# Editing a minibinder against a Geoalkalibacter UPF0033 protein

The target is a UPF0033 domain-containing protein from Geoalkalibacter.

Target sequence: MAKKIVDARGLSCPQPVVLVLQALSESQEPFDVIMDAGASCDNIRRTLESKKITFDIREENGDTVYSVKR

Starting binder: SPYYEEGRSEREYRERFRRVVRYALRKFEEFEREAERIGASRKLRRVIRRERRFFEQYLRLDFPREDYELLERMIYEQLREFERLIELEERRR

Backbone model:
Amino acid sequence: MAKKIVDARGLSCPQPVVLVLQALSESQEPFDVIMDAGASCDNIRRTLESKKITFDIREENGDTVYSVKR
Amino acid sequence: SPYYEEGRSEREYRERFRRVVRYALRKFEEFEREAERIGASRKLRRVIRRERRFFEQYLRLDFPREDYELLERMIYEQLREFERLIELEERRR
């Protein structure tokens, strides 16, 4: 089943978090967040942890992907 | 007092957030001027200008009340990061 994709590649903090918060407000469905490879975006992790949202992290084609499960 | 519980009203949180964003905009204008003064790299100067444009957009956004404090902390962390980046760049000159 296809998931919503939030593409945050090329964006600087805190813009990826803003996009994630908007996605969370729009739906209760799972979604993926794509970040640039090697980007240290502790802010996504901190945001999801503070909201007690379940997620996984994987690497895909040189990108870092947050798989948000809710 | 149920009407004045520990939380702030959504309007109060939004207005405080917007004050923080306006402060960040002023700081990024200072960063842009300082980066020009010290001859910082083109990459750093472009990133500073891009961040400023994003902060301009934030003035029109609303969030759930509980998200404002986290966003504000991230903004202050970003300000400190850019202060550090400019300081490091200046020392290389």

All structures and binding changes here come from a model's predictions for each variant, not from measurements.

## Step 1: F54L/L71R/E77R

True or false: F54L/L71R/E77R weakens predicted binding relative to the starting design, our first reference. True, and the reference stays.

Originally, binder F54 rests against target L11 and Q15, L71 meets target L21, and E77 forms a salt bridge with target R46. The variant cannot be placed reliably. Putting charge at a hydrophobic contact and facing one arginine with another are both plausible costs.

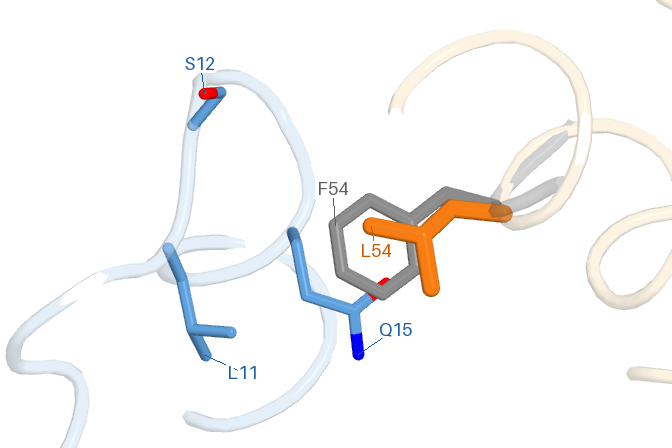
F54L overlaid on the earlier pose near target L11, S12 and Q15, with the old side chain gray, the new one orange and target residues blue. Each close-up shows one of several predicted models, with close polar atoms joined by dashes; some don't hold up in repeat predictions, and the text doesn't count them.

## Step 2: L61V/Q78D

How would you describe the impact of L61V/Q78D on predicted binding? Negligible, so neither edit is kept.

Valine gives up binder L61's faint contact with target V18 and Q22. Aspartate still touches target C13 but lacks Q78's hydrogen bond to its backbone, and binder Y58 loses its bond to the target's Q15 backbone. These losses appear to cost little.

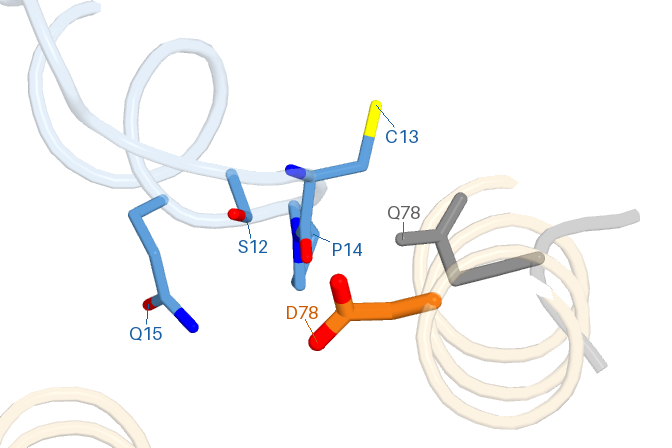
Q78D beside target S12, C13, P14 and Q15.

## Step 3: V47L/Q78S

How does V47L/Q78S fare against the reference? Far better in the prediction, and it becomes the new reference.

Serine keeps the hydrogen bond to target C13's backbone without pressing against that residue as glutamine does. Binder position 47 has no stable target contact either way, and Y58 again loses its backbone bond. A smaller hydrogen-bonding group may fit better, though leucine could also help by favoring a helix.

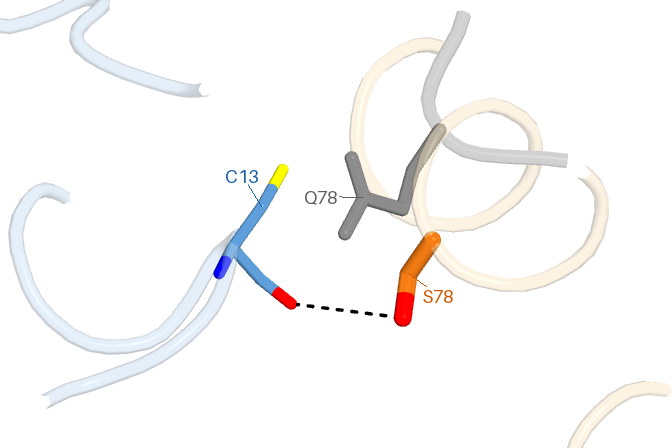
Q78S beside target C13.

## Step 4: Y58F/D67R/L71V

True or false: with Y58F/D67R/L71V, the binder is predicted to bind less well. True, by a wide margin, and the edits are dropped.

The model finds no dependable binding arrangement. Phenylalanine lacks the hydroxyl that links Y58 to target Q15, arginine reverses the charge paired with target K51, and valine shortens a side chain touching target L21. Any of these could contribute.

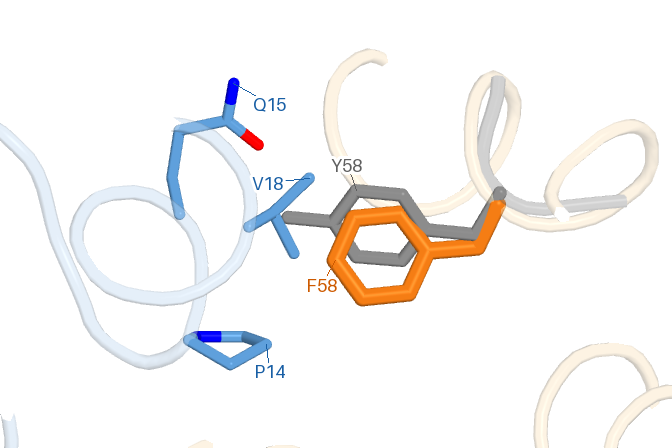
Y58F overlaid on the earlier pose near target P14, Q15 and V18.

## Step 5: L71W/E77Q

What is the impact of L71W/E77Q on modelled binding? Strongly negative, so the reference holds.

In the reference, binder L71 sits against target L21, while E77 now only grazes target C13 and N43. The variant's placement is uncertain. Tryptophan may be too bulky for the leucine's space, although the lost charge at 77 cannot be ruled out.

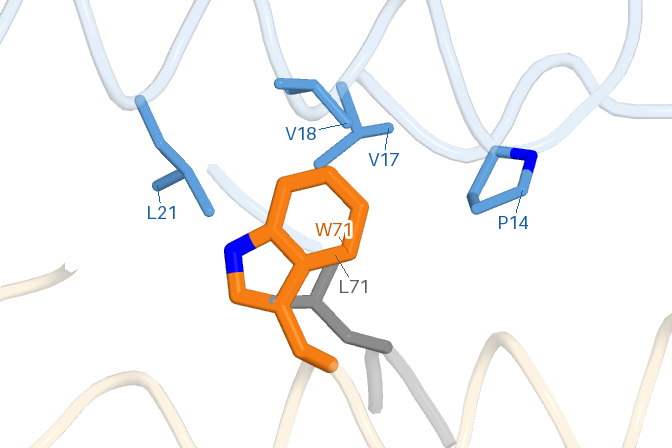
L71W near target P14, V17, V18 and L21.

## Step 6: P64A

How does P64A fare against the target? Better, the model predicts, and it is carried forward.

Both proline and alanine only brush target K51 from this binder loop. Elsewhere, binder E51 regains the hydrogen bond to target S12 seen in the starting design. Removing proline's backbone constraint may let the neighboring helices settle more favorably.

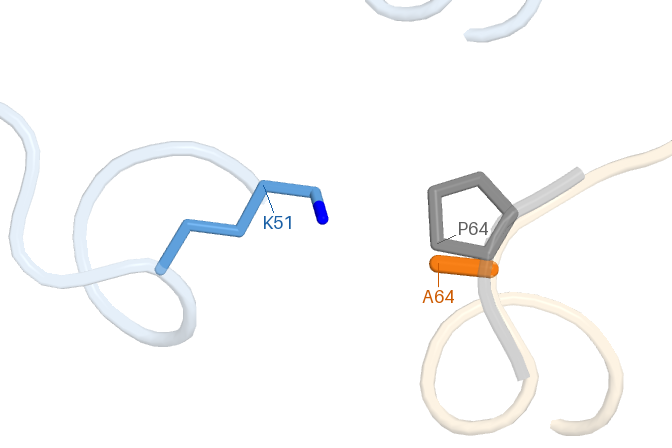
P64A near target K51.

## Step 7: F54L/F63M

True or false: F54L/F63M lowers predicted binding. True, so both phenylalanines stay.

Binder position 54 keeps target Q15 but loses L11, while position 63 keeps target L21 but loses V18. Binder L61 and L71 pick up hydrophobic contacts, yet E51's bond to target S12 and E66's salt bridge to target K51 disappear. The repacking seems not to compensate.

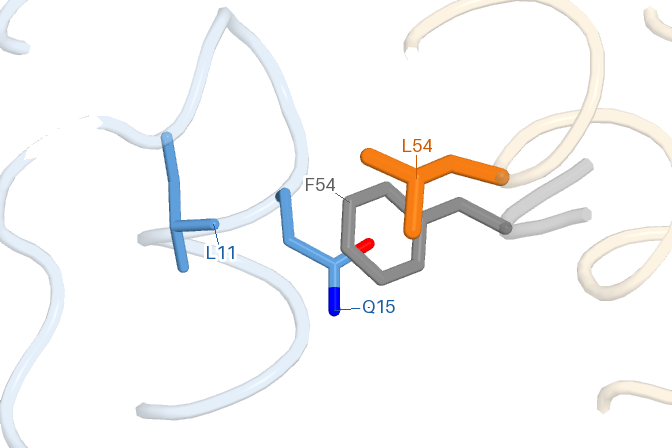
F54L beside target L11 and Q15.

## Step 8: E51Q/F54H/R80E

How would you describe the effect of E51Q/F54H/R80E? Positive for predicted binding, making this the reference.

Binder position 51 trades its hydrogen bond with target S12 for one to the C13 backbone. Histidine at 54 retains target Q15 but not L11, position 80 remains without steady contact, and binder F82 now reaches target S12. Polar side chains may suit this loop and the nearby glutamine, but no edit can be credited alone.

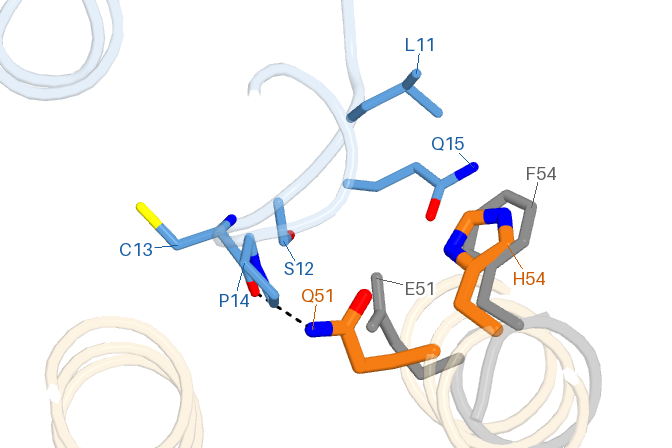
E51Q and F54H along target L11 through Q15.

## Step 9: F55L

How does F55L compare with the reference? Its predicted binding is about equal, and it is not adopted.

Binder F55 only skims target P14, and leucine makes no lasting contact. The ring apparently adds little to the interface.

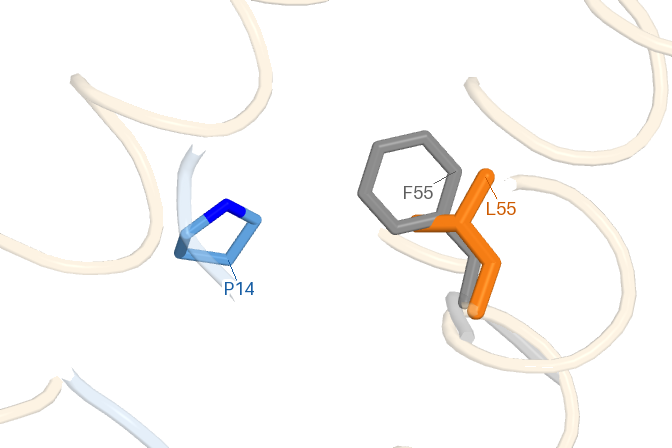
F55L near target P14.

## Step 10: M74V/F82N

True or false: M74V/F82N is expected to weaken binding. False; it does about as well, and the reference stays.

Valine keeps methionine's contacts with target P14 and N43, exchanging V17 for C13. Asparagine loses F82's contact with target S12. Nearby, binder Q51 gives up its backbone bond but meets target S12, and F55 replaces I75 against target P14, so gains may offset losses.

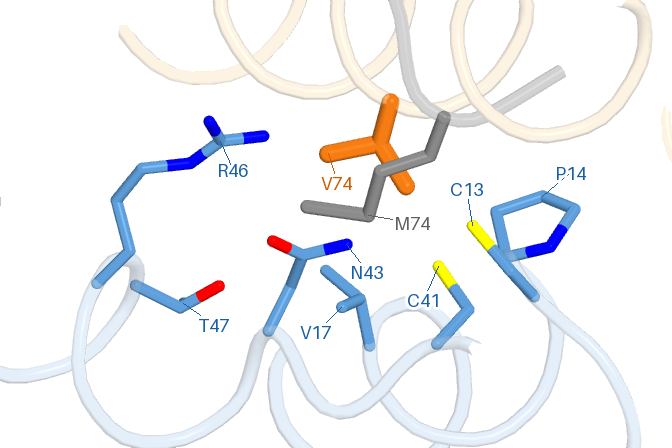
M74V among target residues including C13, P14, V17 and N43.

## Step 11: R50L/M74F/E77Y

What impact does R50L/M74F/E77Y have on computed binding? A negative one, and the edits are discarded.

Leucine cannot make R50's hydrogen bond to the target's G10 backbone, and it scarcely reaches target L11. Phenylalanine keeps M74's partners and adds target C13, while position 77 stays marginal. The missing arginine is a reasonable suspect, though it is not tested alone.

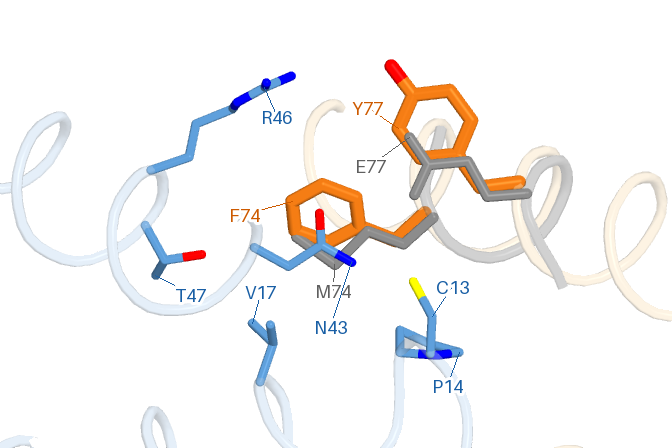
M74F and E77Y near target C13, P14, V17, N43 and R46.

## Step 12: L25I/F28M/M74L

Briefly, how does L25I/F28M/M74L fare? About equally in the model, leaving the reference unchanged.

Binder positions 25 and 28, in the first helix, have no stable target contact before or after. Leucine at 74 preserves contact with target P14, V17 and N43 and adds C13, suggesting that another aliphatic side chain can do methionine's job.

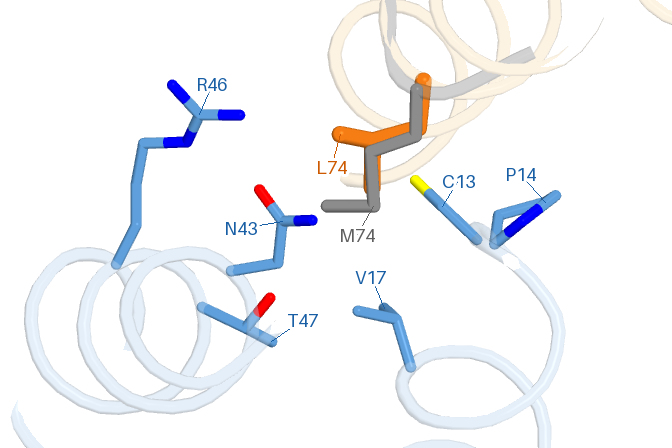
M74L among target residues including C13, P14, V17 and N43.

## Step 13: E66F/L70K/E77W

True or false: E66F/L70K/E77W reduces predicted binding. False; it is much the same, and nothing is carried forward.

Binder E66's salt bridge to target K51 goes, as do E77's glancing contacts. Lysine replaces L70's packing against target R46 and T47 with a hydrogen bond to target S50. This edge seems adaptable, or the new bond balances the losses.

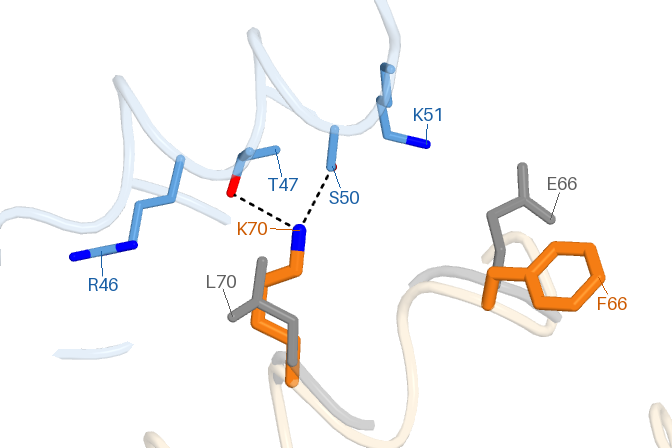
L70K and E66F near target R46, T47, S50 and K51.

## Step 14: D67W/I75L

How would you describe the impact of D67W/I75L? Negative for predicted binding, so the reference stands.

Tryptophan lies against target L21, T47 and K51, but cannot form aspartate's salt bridge with that lysine. Binder position 75 touches target P14 either way. Charge pairing may matter more here than added surface.

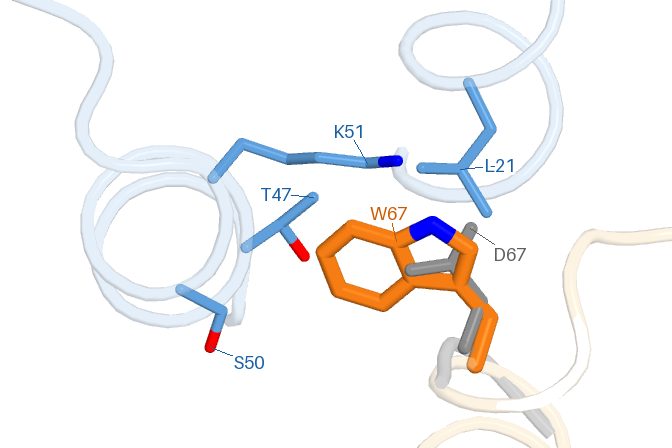
D67W beside target L21, T47, S50 and K51.

## Step 15: L61M

How does L61M fare against the target? About as well as the reference, by prediction, and leucine stays.

Methionine turns this binder loop residue's light touch on target V18 and Q22 into fuller packing. The contacts do not explain why that brings no gain.

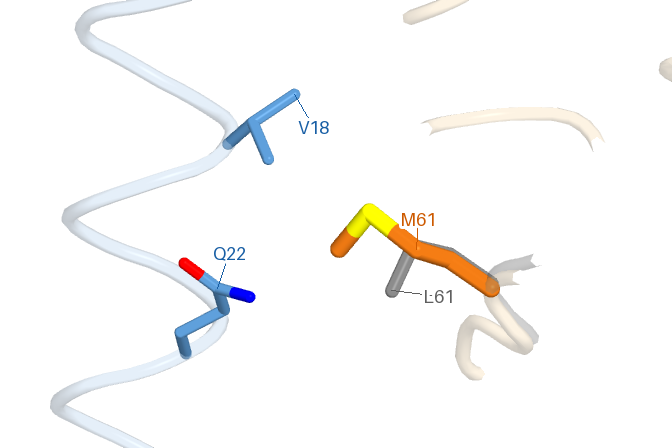
L61M beside target V18 and Q22.

## Step 16: R45L

True or false: R45L weakens modelled binding. False; it is essentially unchanged, and the edit is left out.

Neither side chain at this position in the binder's second helix steadily engages the target, which probably explains why losing the charge matters little.

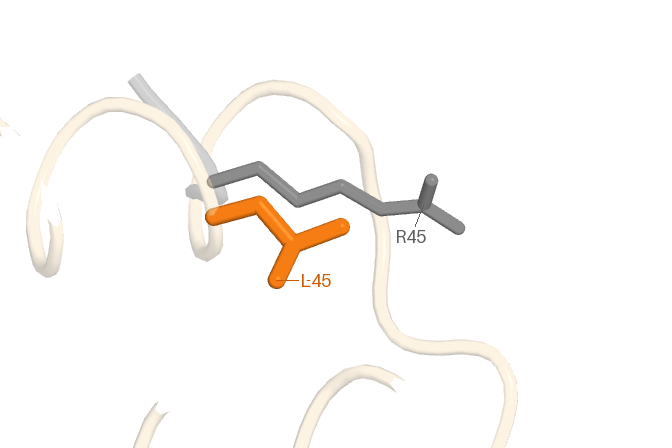
R45L, with no target residue close enough to show.

## Step 17: Y58G/L61I/I75R

What is the effect of Y58G/L61I/I75R on predicted binding? Strongly negative, and the reference remains.

No trustworthy pose emerges. Glycine removes the binder tyrosine that covers target P14 and V18 and, in this reference, hydrogen-bonds to both the side chain and backbone of Q15. Arginine brings charge where I75 meets target P14. Both look more disruptive than changing the peripheral L61, but their effects cannot be separated.

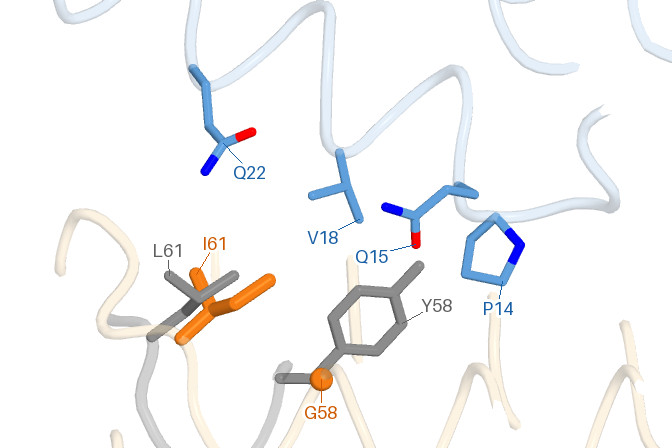
Y58G and L61I near target P14, Q15, V18 and Q22.

## Step 18: Y23W/D62E

How does Y23W/D62E compare with the reference? It is predicted to bind about equally and is not kept.

Neither binder position has a consistent target contact before or after. Binder E77 gains a hydrogen bond to target N43, with no evident benefit.

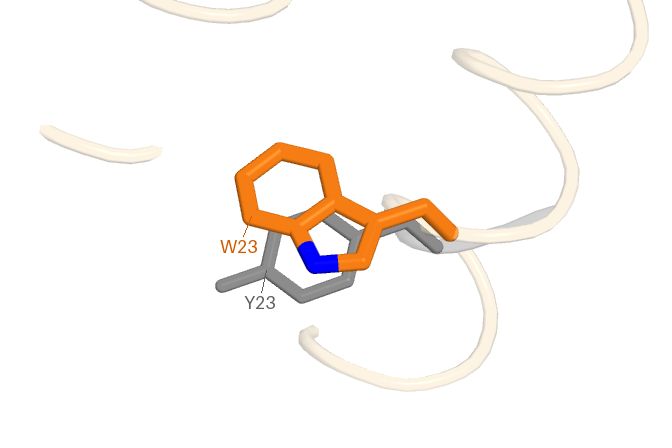
Y23W, with no target residue close enough to show.

## The resulting design

The best design overall carries V47L/E51Q/F54H/P64A/Q78S/R80E, from steps 3, 6 and 8. It is predicted to bind far better than the start, with a confidently modelled interface.

Final sequence: SPYYEEGRSEREYRERFRRVVRYALRKFEEFEREAERIGASRKLRRLIRRQRRHFEQYLRLDFAREDYELLERMIYESLEEFERLIELEERRR

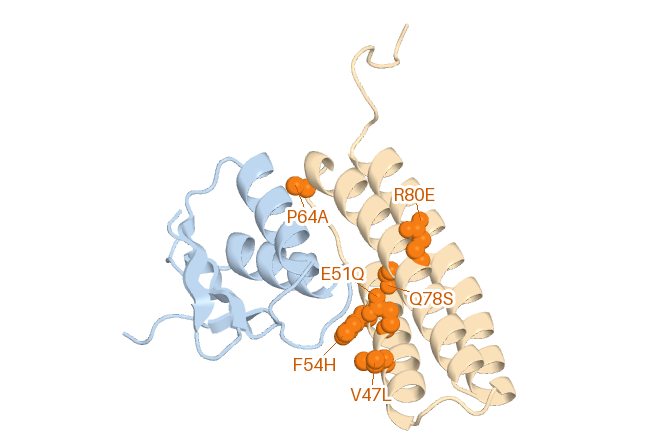
The final complex, with the target pale blue, the binder pale orange and side chains that differ from the start as orange spheres.

## What this target wants from a binder

Along the target's G10 to C13 loop, the predictions favor side chains that hydrogen-bond to backbone: binder R50, Q51 and a small serine at 78. Binder H54 fits beside target Q15, and alanine is preferred to proline at 64, the only improvement traced to a single edit.

Over target P14, V17, V18 and L21, they favor hydrophobic cover from binder Y58, F63, L71, M74 and I75, with the tyrosine also bonding to target Q15. Position 74 accepts valine or leucine too. Binder D67 supplies an acidic partner for target K51, while E66 appears more dispensable.

The warnings all come from combined edits, so they are tentative. The predictions argue against variants that replace binder R50, Y58 or D67, put leucine at 54 or methionine at 63, resize or charge L71, or place arginine at 75. Extra contact alone does not reliably improve predicted binding.